Target, a two-component response regulator from Alphaproteobacteria (possibly one domain of it): MVKPFDVGELEARVRSLLRRQAGLRASTVSFGAVTLDLTSRSFLAGGAALDIPARERALLELLFTRAGKVVAKEAILQSLTSLDDDLSGNAIEQYVSRLRKRLAPHGLTVRTARGIGYYLDRLAEA

Starting binder, a nanobody: QVQLQESGGGLVQPGGSLRLSCAASGRGVSTGVQSWFRQAPGKEREFVAVAIRFGGEKFYADSVQGRFTVSRDDAKNTVYLQMNSLKPEDTAVYYCAILIRPSPSRYKYYWGQGTQVTVSA

Here is the predicted structure of the unmutated complex.
């Protein structure tokens, strides 16, 4: 493995990828009731910051700016590997499960695209 | 104009049970996301449980998993929290919250007044 272990470098790389893929020039990105402030790296809902651990936060940032589009499992693994030296074979599923819990009160979820990756979606409330 | 009414709190012994209710009324509540939160003295408010109307998914904080059960009565716009095997650590004010979507691009949160749950010998 030749990837850096520097958390700060990983975060900068994630932010750069988000800007390119989203085509954003603004300092915020919103999906449903949740807003990402790209400057502070904070997720906000209902006027309050969501307390999200660094590993889950990195995954959510990847999903957030690609809202509705699949983020490949390989891209997720690269993002998480430098943050989690103990990464297990099911670590992505664990982070996805934790994110689902955090997002559910805010009407969002993470869905699986079987064999490909994961994407952010709105919970269907008929 | 959305209102949430929690009920069912009280004083119980460790190992006991309580059932909380949260009835929602007002425009947009039938498609809202109703959740349970709690706030213990000196601590920040924390998520407890949510039952998603469509699809039937339920989510729990790790600290209550296996002991608490959330359920809903969609006809009454009411969610319930069955709390079993209560511990002193469960002592808190329990709040109901609802997230509604009054328009395609707008989201709004409402909170109940809270109901006290006290678990002590």
């Amino acid at each position: 493995m030749v990837k850096p272990f520097d958390v700060g470098e990983l975060e900068a790389r994630v932010r750069s990828l988000l800007r390119r893929q989203a085509g954003l020039r603004a300092s915020t990105v919103s999906f449903g009731a949740v807003t990402l402030d790209l400057t502070s790296r904070s997720f906000l809902a209902g006027g309050a910051a969501l307390d999200i651990p660094a590993r889950e936060r990195a995954l959510l940032e990847l999903l957030f700016t690609r809202a509705g589009k699949v983020v490949a499992k390989e891209a997720i693994l690269q993002s998480l590997t430098s943050l989690d030296d103990d990464l297990s074979g099911n670590a992505i599923e664990q982070y996805v499960s934790r994110l689902r819990k955090r997002l559910a009160p805010h009407g969002l979820t993470v869905r699986t695209a079987r064999g490909i990756g994961y994407y952010l979606d709105r919970l269907a409330e008929a | 104009q959305v209102q949430l009414q929690e009920s069912g709190g009280g004083l119980v012994q460790p190992g006991g049970s309580l059932r909380l209710s949260c009835a929602a009324s007002g425009r947009g509540v039938s498609t809202g996301v109703q959740s349970w939160f709690r706030q213990a003295p000196g601590k920040e408010r924390e998520f407890v449980a949510v039952a998603i109307r469509f699809g039937g998914e339920k989510f729990y904080a790790d600290s209550v998993q296996g002991r608490f059960t959330v359920s809903r009565d969609d006809a009454k716009n009411t969610v319930y929290l069955q709390m079993n095997s209560l511990k002193p650590e469960d002592t808190a004010v329990y709040y109901c919250a609802i997230l509604i979507r009054p328009s395609p691009s707008r989201y709004k949160y409402y909170w109940g007044q809270g109901t006290q749950v006290t678990v002590s010998a």

The site takes in the target's helical R100, K101 and A104, strand residue R122, and loop residues G32, A33, A45, G46, P105 to G107 and L123 to A126. Numbering is sequential along each chain and follows no antibody scheme. Every structure and outcome here is computed, and none has been confirmed by experiment.

## Mutant 1

Q: How does T31I+V33F+V50L compare with the running best, the starting binder?

A: It is predicted to bind worse. In the binder's CDR1, I31 gives up threonine's contact with target A126, while the larger F33 leaves target P105 and lies against G107 and L123 to E125. In CDR2, L50 presses closer to target A104. Binder F54, F59 and Y109 each lose a contact, so the extra bulk may disturb the surrounding fit.

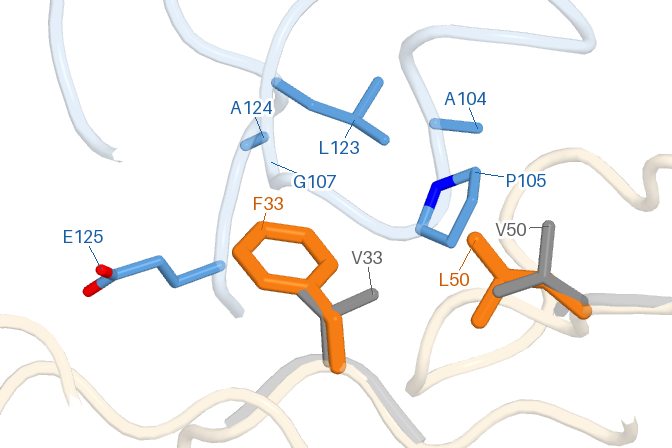
V33F and V50L near target A104, P105 and L123 to E125, with old side chains gray, new ones orange and target residues blue. Throughout, dashed lines are the polar contacts of just the one model drawn; some don't hold up in repeat predictions, and the text doesn't count them.

## Mutant 2

Q: Does V50Y+E57Y+R101Q damage the interface?

A: Yes, predicted binding suffers badly, and no reliable pose emerges. Binder V50 only grazed target A104, E57 had no lasting contact, and CDR3's R101 sat near the like-charged target R122. Tyrosine may crowd position 50, but the edits cannot be separated.

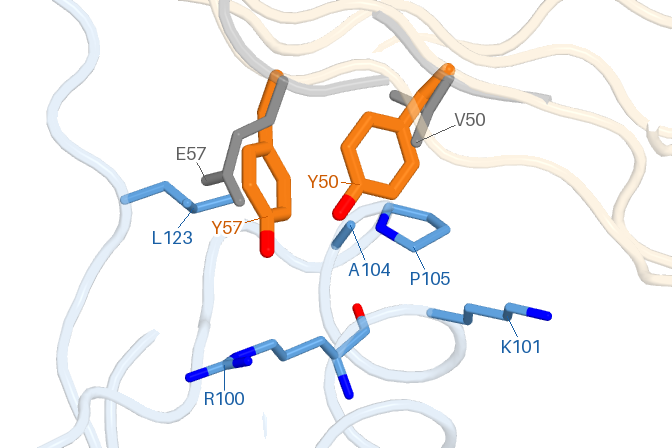
E57Y and V50Y overlaid on the earlier pose, near target R100, K101, A104 and L123.

## Mutant 3

Q: Is L99F worth making for tighter binding?

A: No, it is predicted to bind far worse. The binder's CDR3 leucine rested against target A33 and H106, and the mutant has no dependable placement. A rigid ring may be too large for that space.

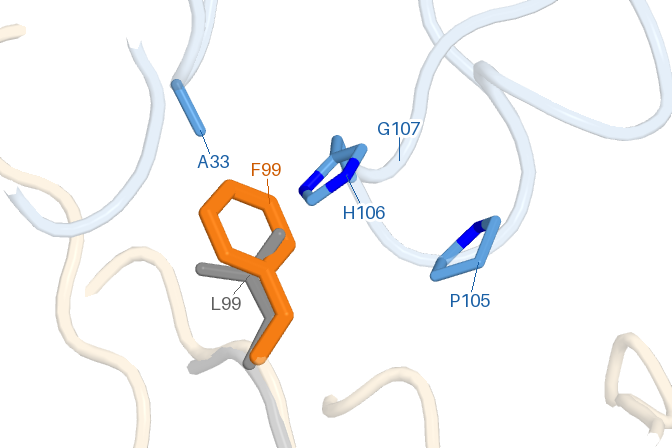
L99F overlaid on the earlier pose, near target A33 and H106.

## Mutant 4

Q: How does S35D fare against the running best?

A: It falls far behind in predicted binding, with no trustworthy pose. The binder's small CDR1 serine lightly touched target P105. Aspartate probably pays to shed water beside a proline that cannot balance its charge.

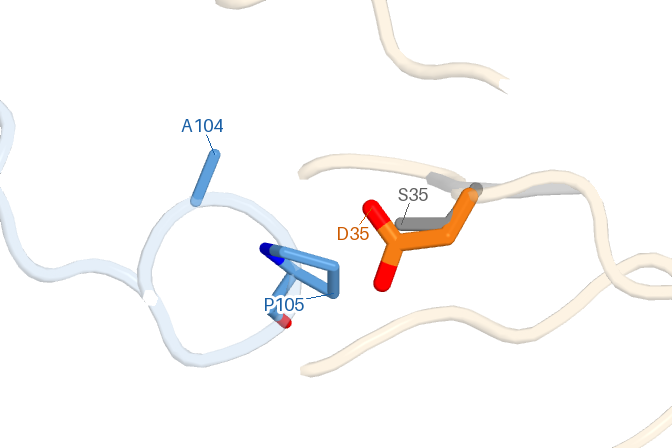
S35D overlaid on the earlier pose, near target A104 and P105.

## Mutant 5

Q: Does E57Y alone harm the interface?

A: Yes, modelled binding drops sharply. Neither glutamate nor tyrosine at this binder CDR2 position holds a consistent target contact, so the contacts leave the loss unexplained.

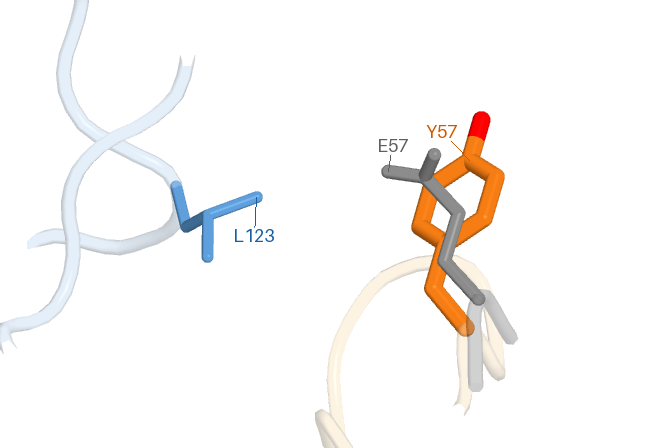
E57Y near target L123.

## Mutant 6

Q: Would I52L+F59L+L99R be worth synthesizing?

A: No, expected binding is much weaker and the pose is unresolved. In CDR2, binder I52 lay against target L123, and F59 against target R100, K101 and A104. The leucines reshape these contacts, while arginine puts a charge where binder L99 met target A33 and H106. Any of these could contribute.

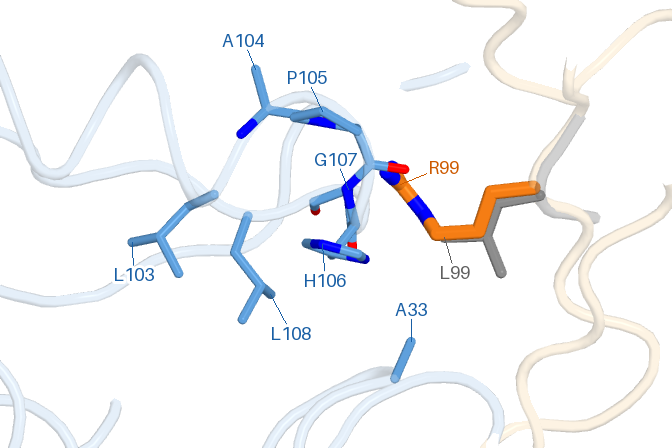
L99R overlaid on the earlier pose, near target A33, P105 and H106.

## Mutant 7

Q: Where does E57F+F59L+Y107F stand against the running best?

A: Far below it in predicted binding, without a credible pose. The binder loses a charge at 57 and the ring that covered the target helix at 59. In CDR3, Y107 met target G32 and A33 and hydrogen-bonded to R122, a bond phenylalanine cannot make. No edit is isolated.

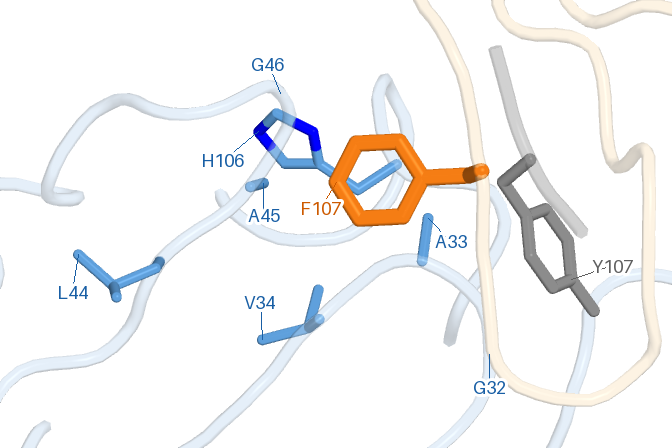
Y107F overlaid on the earlier pose, near target G32 and A33.

## Mutant 8

Q: Does S35L+L99V+Y109R weaken the interface?

A: Yes, severely in the prediction, which settles on no pose. The binder gains bulk beside target P105 and shortens its side chain at 99. It also loses CDR3's Y109, which lay across target A33, A45, G46 and H106 and hydrogen-bonded to H106. Flexible arginine may replace that flat ring poorly, though the blame could be shared.

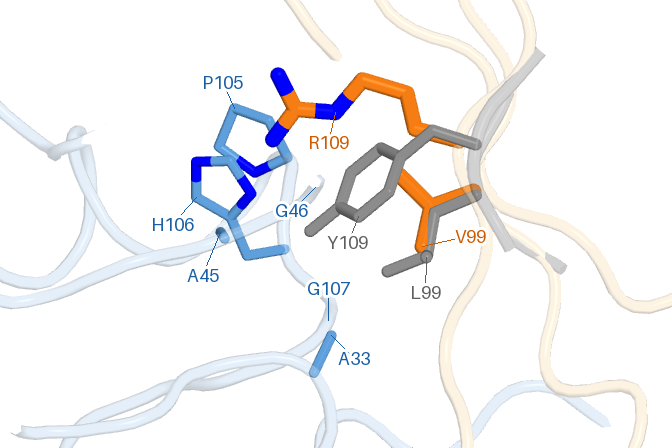
Y109R and L99V overlaid on the earlier pose, near target A33, A45, G46 and H106.

## Mutant 9

Q: Is I52G+F59H+Y107N a good candidate for tighter binding?

A: No, computed binding is far poorer, and the placement is uncertain. Glycine removes the binder side chain touching target L123, histidine makes the ring against the target helix more polar, and asparagine offers less surface to target G32 and A33. The combined loss of nonpolar packing is a plausible cause.

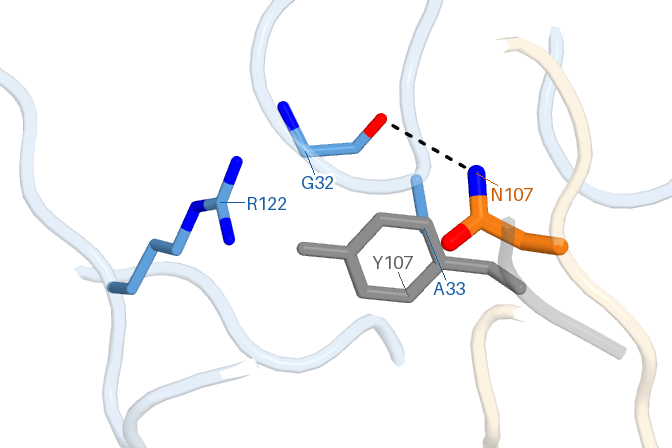
Y107N near target G32, A33 and R122.

## Mutant 10

Q: How does I52R measure up to the running best?

A: It is predicted to bind far worse. Like isoleucine, the binder's arginine touches target L123, but it also brings a positive charge near target R111. Repulsion is a likely cost, and binder F54 loses its contact with target A124.

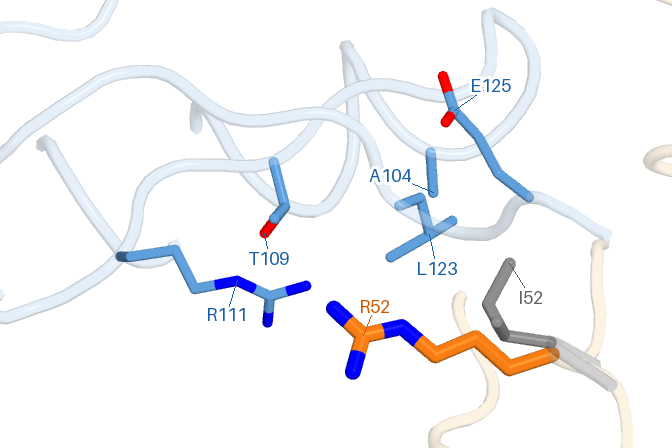
I52R near target R111 and L123.

## Mutant 11

Q: Does R101K hurt the interface?

A: Yes, binding is predicted to suffer. The binder's arginine sat close to the positive target R122, whereas lysine only brushes target E125. Escaping a like charge ought to help, so these contacts do not explain the result.

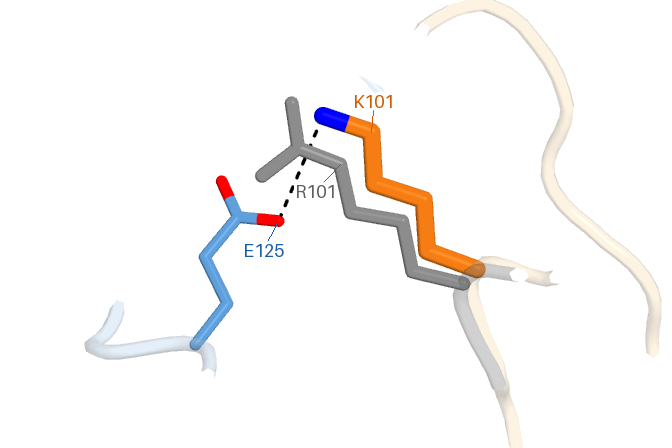
R101K near target E125, with the old binder overlaid on the new pose.

## Mutant 12

Q: Is T31R worth making?

A: Yes, it is predicted to bind better and becomes the running best. The binder's threonine lay against target A126, while arginine lightly touches both E125 and A126. A long, positive side chain may suit this acidic end of the target chain, although no salt bridge is seen.

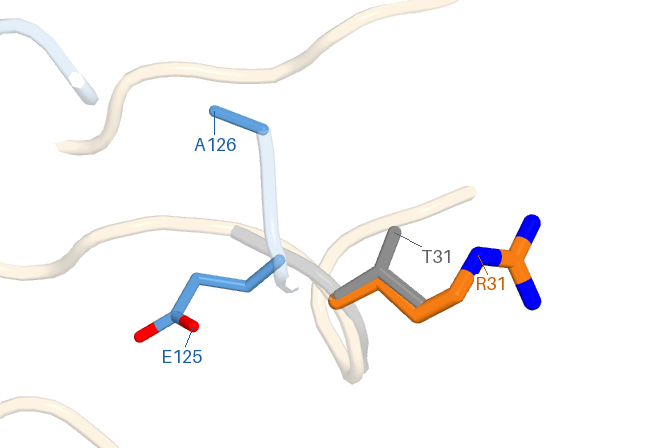
T31R near target E125 and A126.

## Mutant 13

Q: How does F59E+L99F+Y109K compare with the running best, which now carries T31R?

A: Predicted binding is much worse, with no convincing pose. Charged residues replace the binder rings that covered the target helix and the loops around H106. L99F already fared badly alone, so this says little about the other edits.

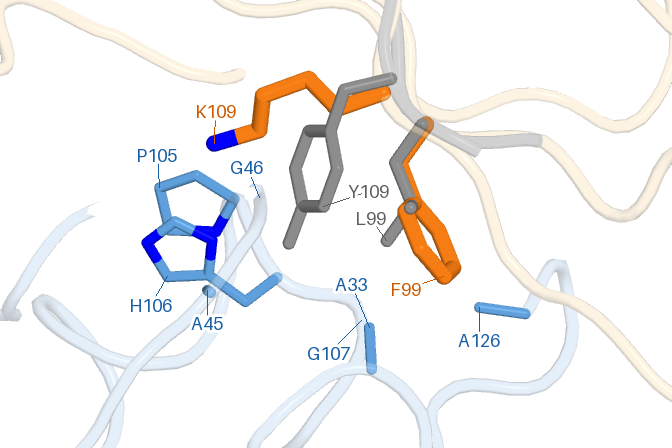
Y109K and L99F overlaid on the earlier pose, near target A33, A45, G46 and H106.

## Mutant 14

Q: Does Y107D damage the interface?

A: Yes, predicted binding falls steeply. Binder D107 turns tyrosine's hydrogen bond with target R122 into a salt bridge and still touches G32, but loses A33. The pose shifts: binder R31 gains hydrogen bonds to target E125 and A126, while binder V33 leaves target P105 and E125, and binder R53 loses its backbone bond to E125. Here the salt bridge apparently cannot make up for the altered fit.

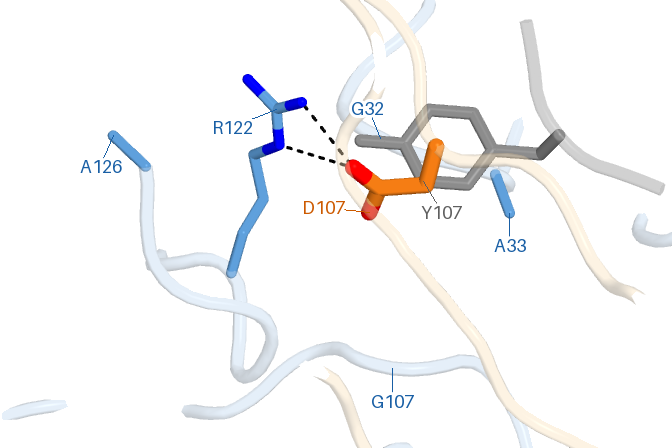
Y107D near target G32, A33 and R122.

## Mutant 15

Q: Is L99V+R106S+Y107D worth synthesizing?

A: Yes, it is expected to bind better and becomes the running best, with T31R retained. Binder V99 keeps leucine's contacts with target A33 and H106 and adds G107. Binder S106 grazes target R122, where arginine had no stable contact. Binder D107 forms the salt bridge to R122 and this time keeps both G32 and A33.

Binder V33 and R53 lose the same contacts as with Y107D alone, but V33 now reaches target L123. Smaller side chains and one less positive charge may let CDR3 settle beside R122. L99V, R106S or both evidently change how D107 is tolerated, but neither was tried alone.

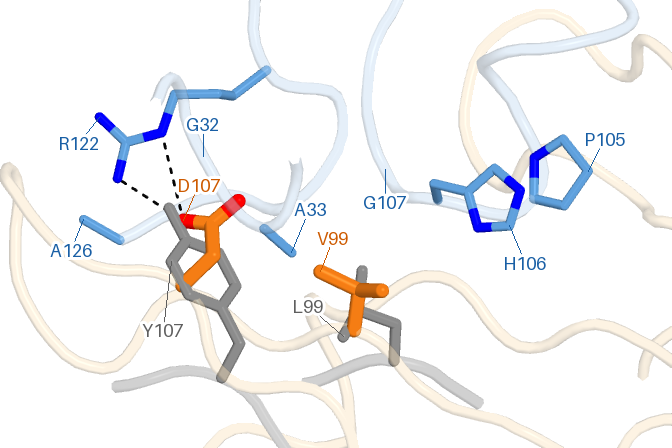
L99V and Y107D near target G32, A33, H106, G107 and R122.

## What this target wants

The overall best is T31R+L99V+R106S+Y107D, with a confidently modelled interface and far better predicted binding than the start: QVQLQESGGGLVQPGGSLRLSCAASGRGVSRGVQSWFRQAPGKEREFVAVAIRFGGEKFYADSVQGRFTVSRDDAKNTVYLQMNSLKPEDTAVYYCAIVIRPSPSSDKYYWGQGTQVTVSA

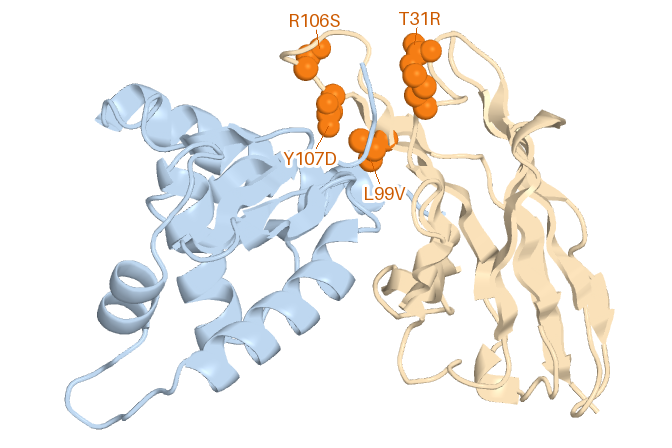
The final complex, with the target pale blue, the binder pale orange and changed side chains as orange spheres.

The predictions favor a largely nonpolar core. Binder F37, F47 and V50 surround target P105, and the small S35 hydrogen-bonds to its backbone. Binder V33 and I52 meet target L123, while a modest aliphatic side chain at 99 fits against target A33, H106 and G107. The best design keeps aromatic F59 on the target helix and Y109 against target A45, G46 and H106, though these rings were only replaced alongside other edits.

Around that core, the predictions favor binder arginines at 31 and 101, next to target E125 and A126. The framework's D62, never edited, pairs with target K101. Aspartate at binder 107 pairs with target R122, but is favored only in the company of V99 and S106.

They argue against phenylalanine at binder 99, aspartate at 35, arginine at 52, tyrosine at 57, lysine at 101, and Y107D on its own.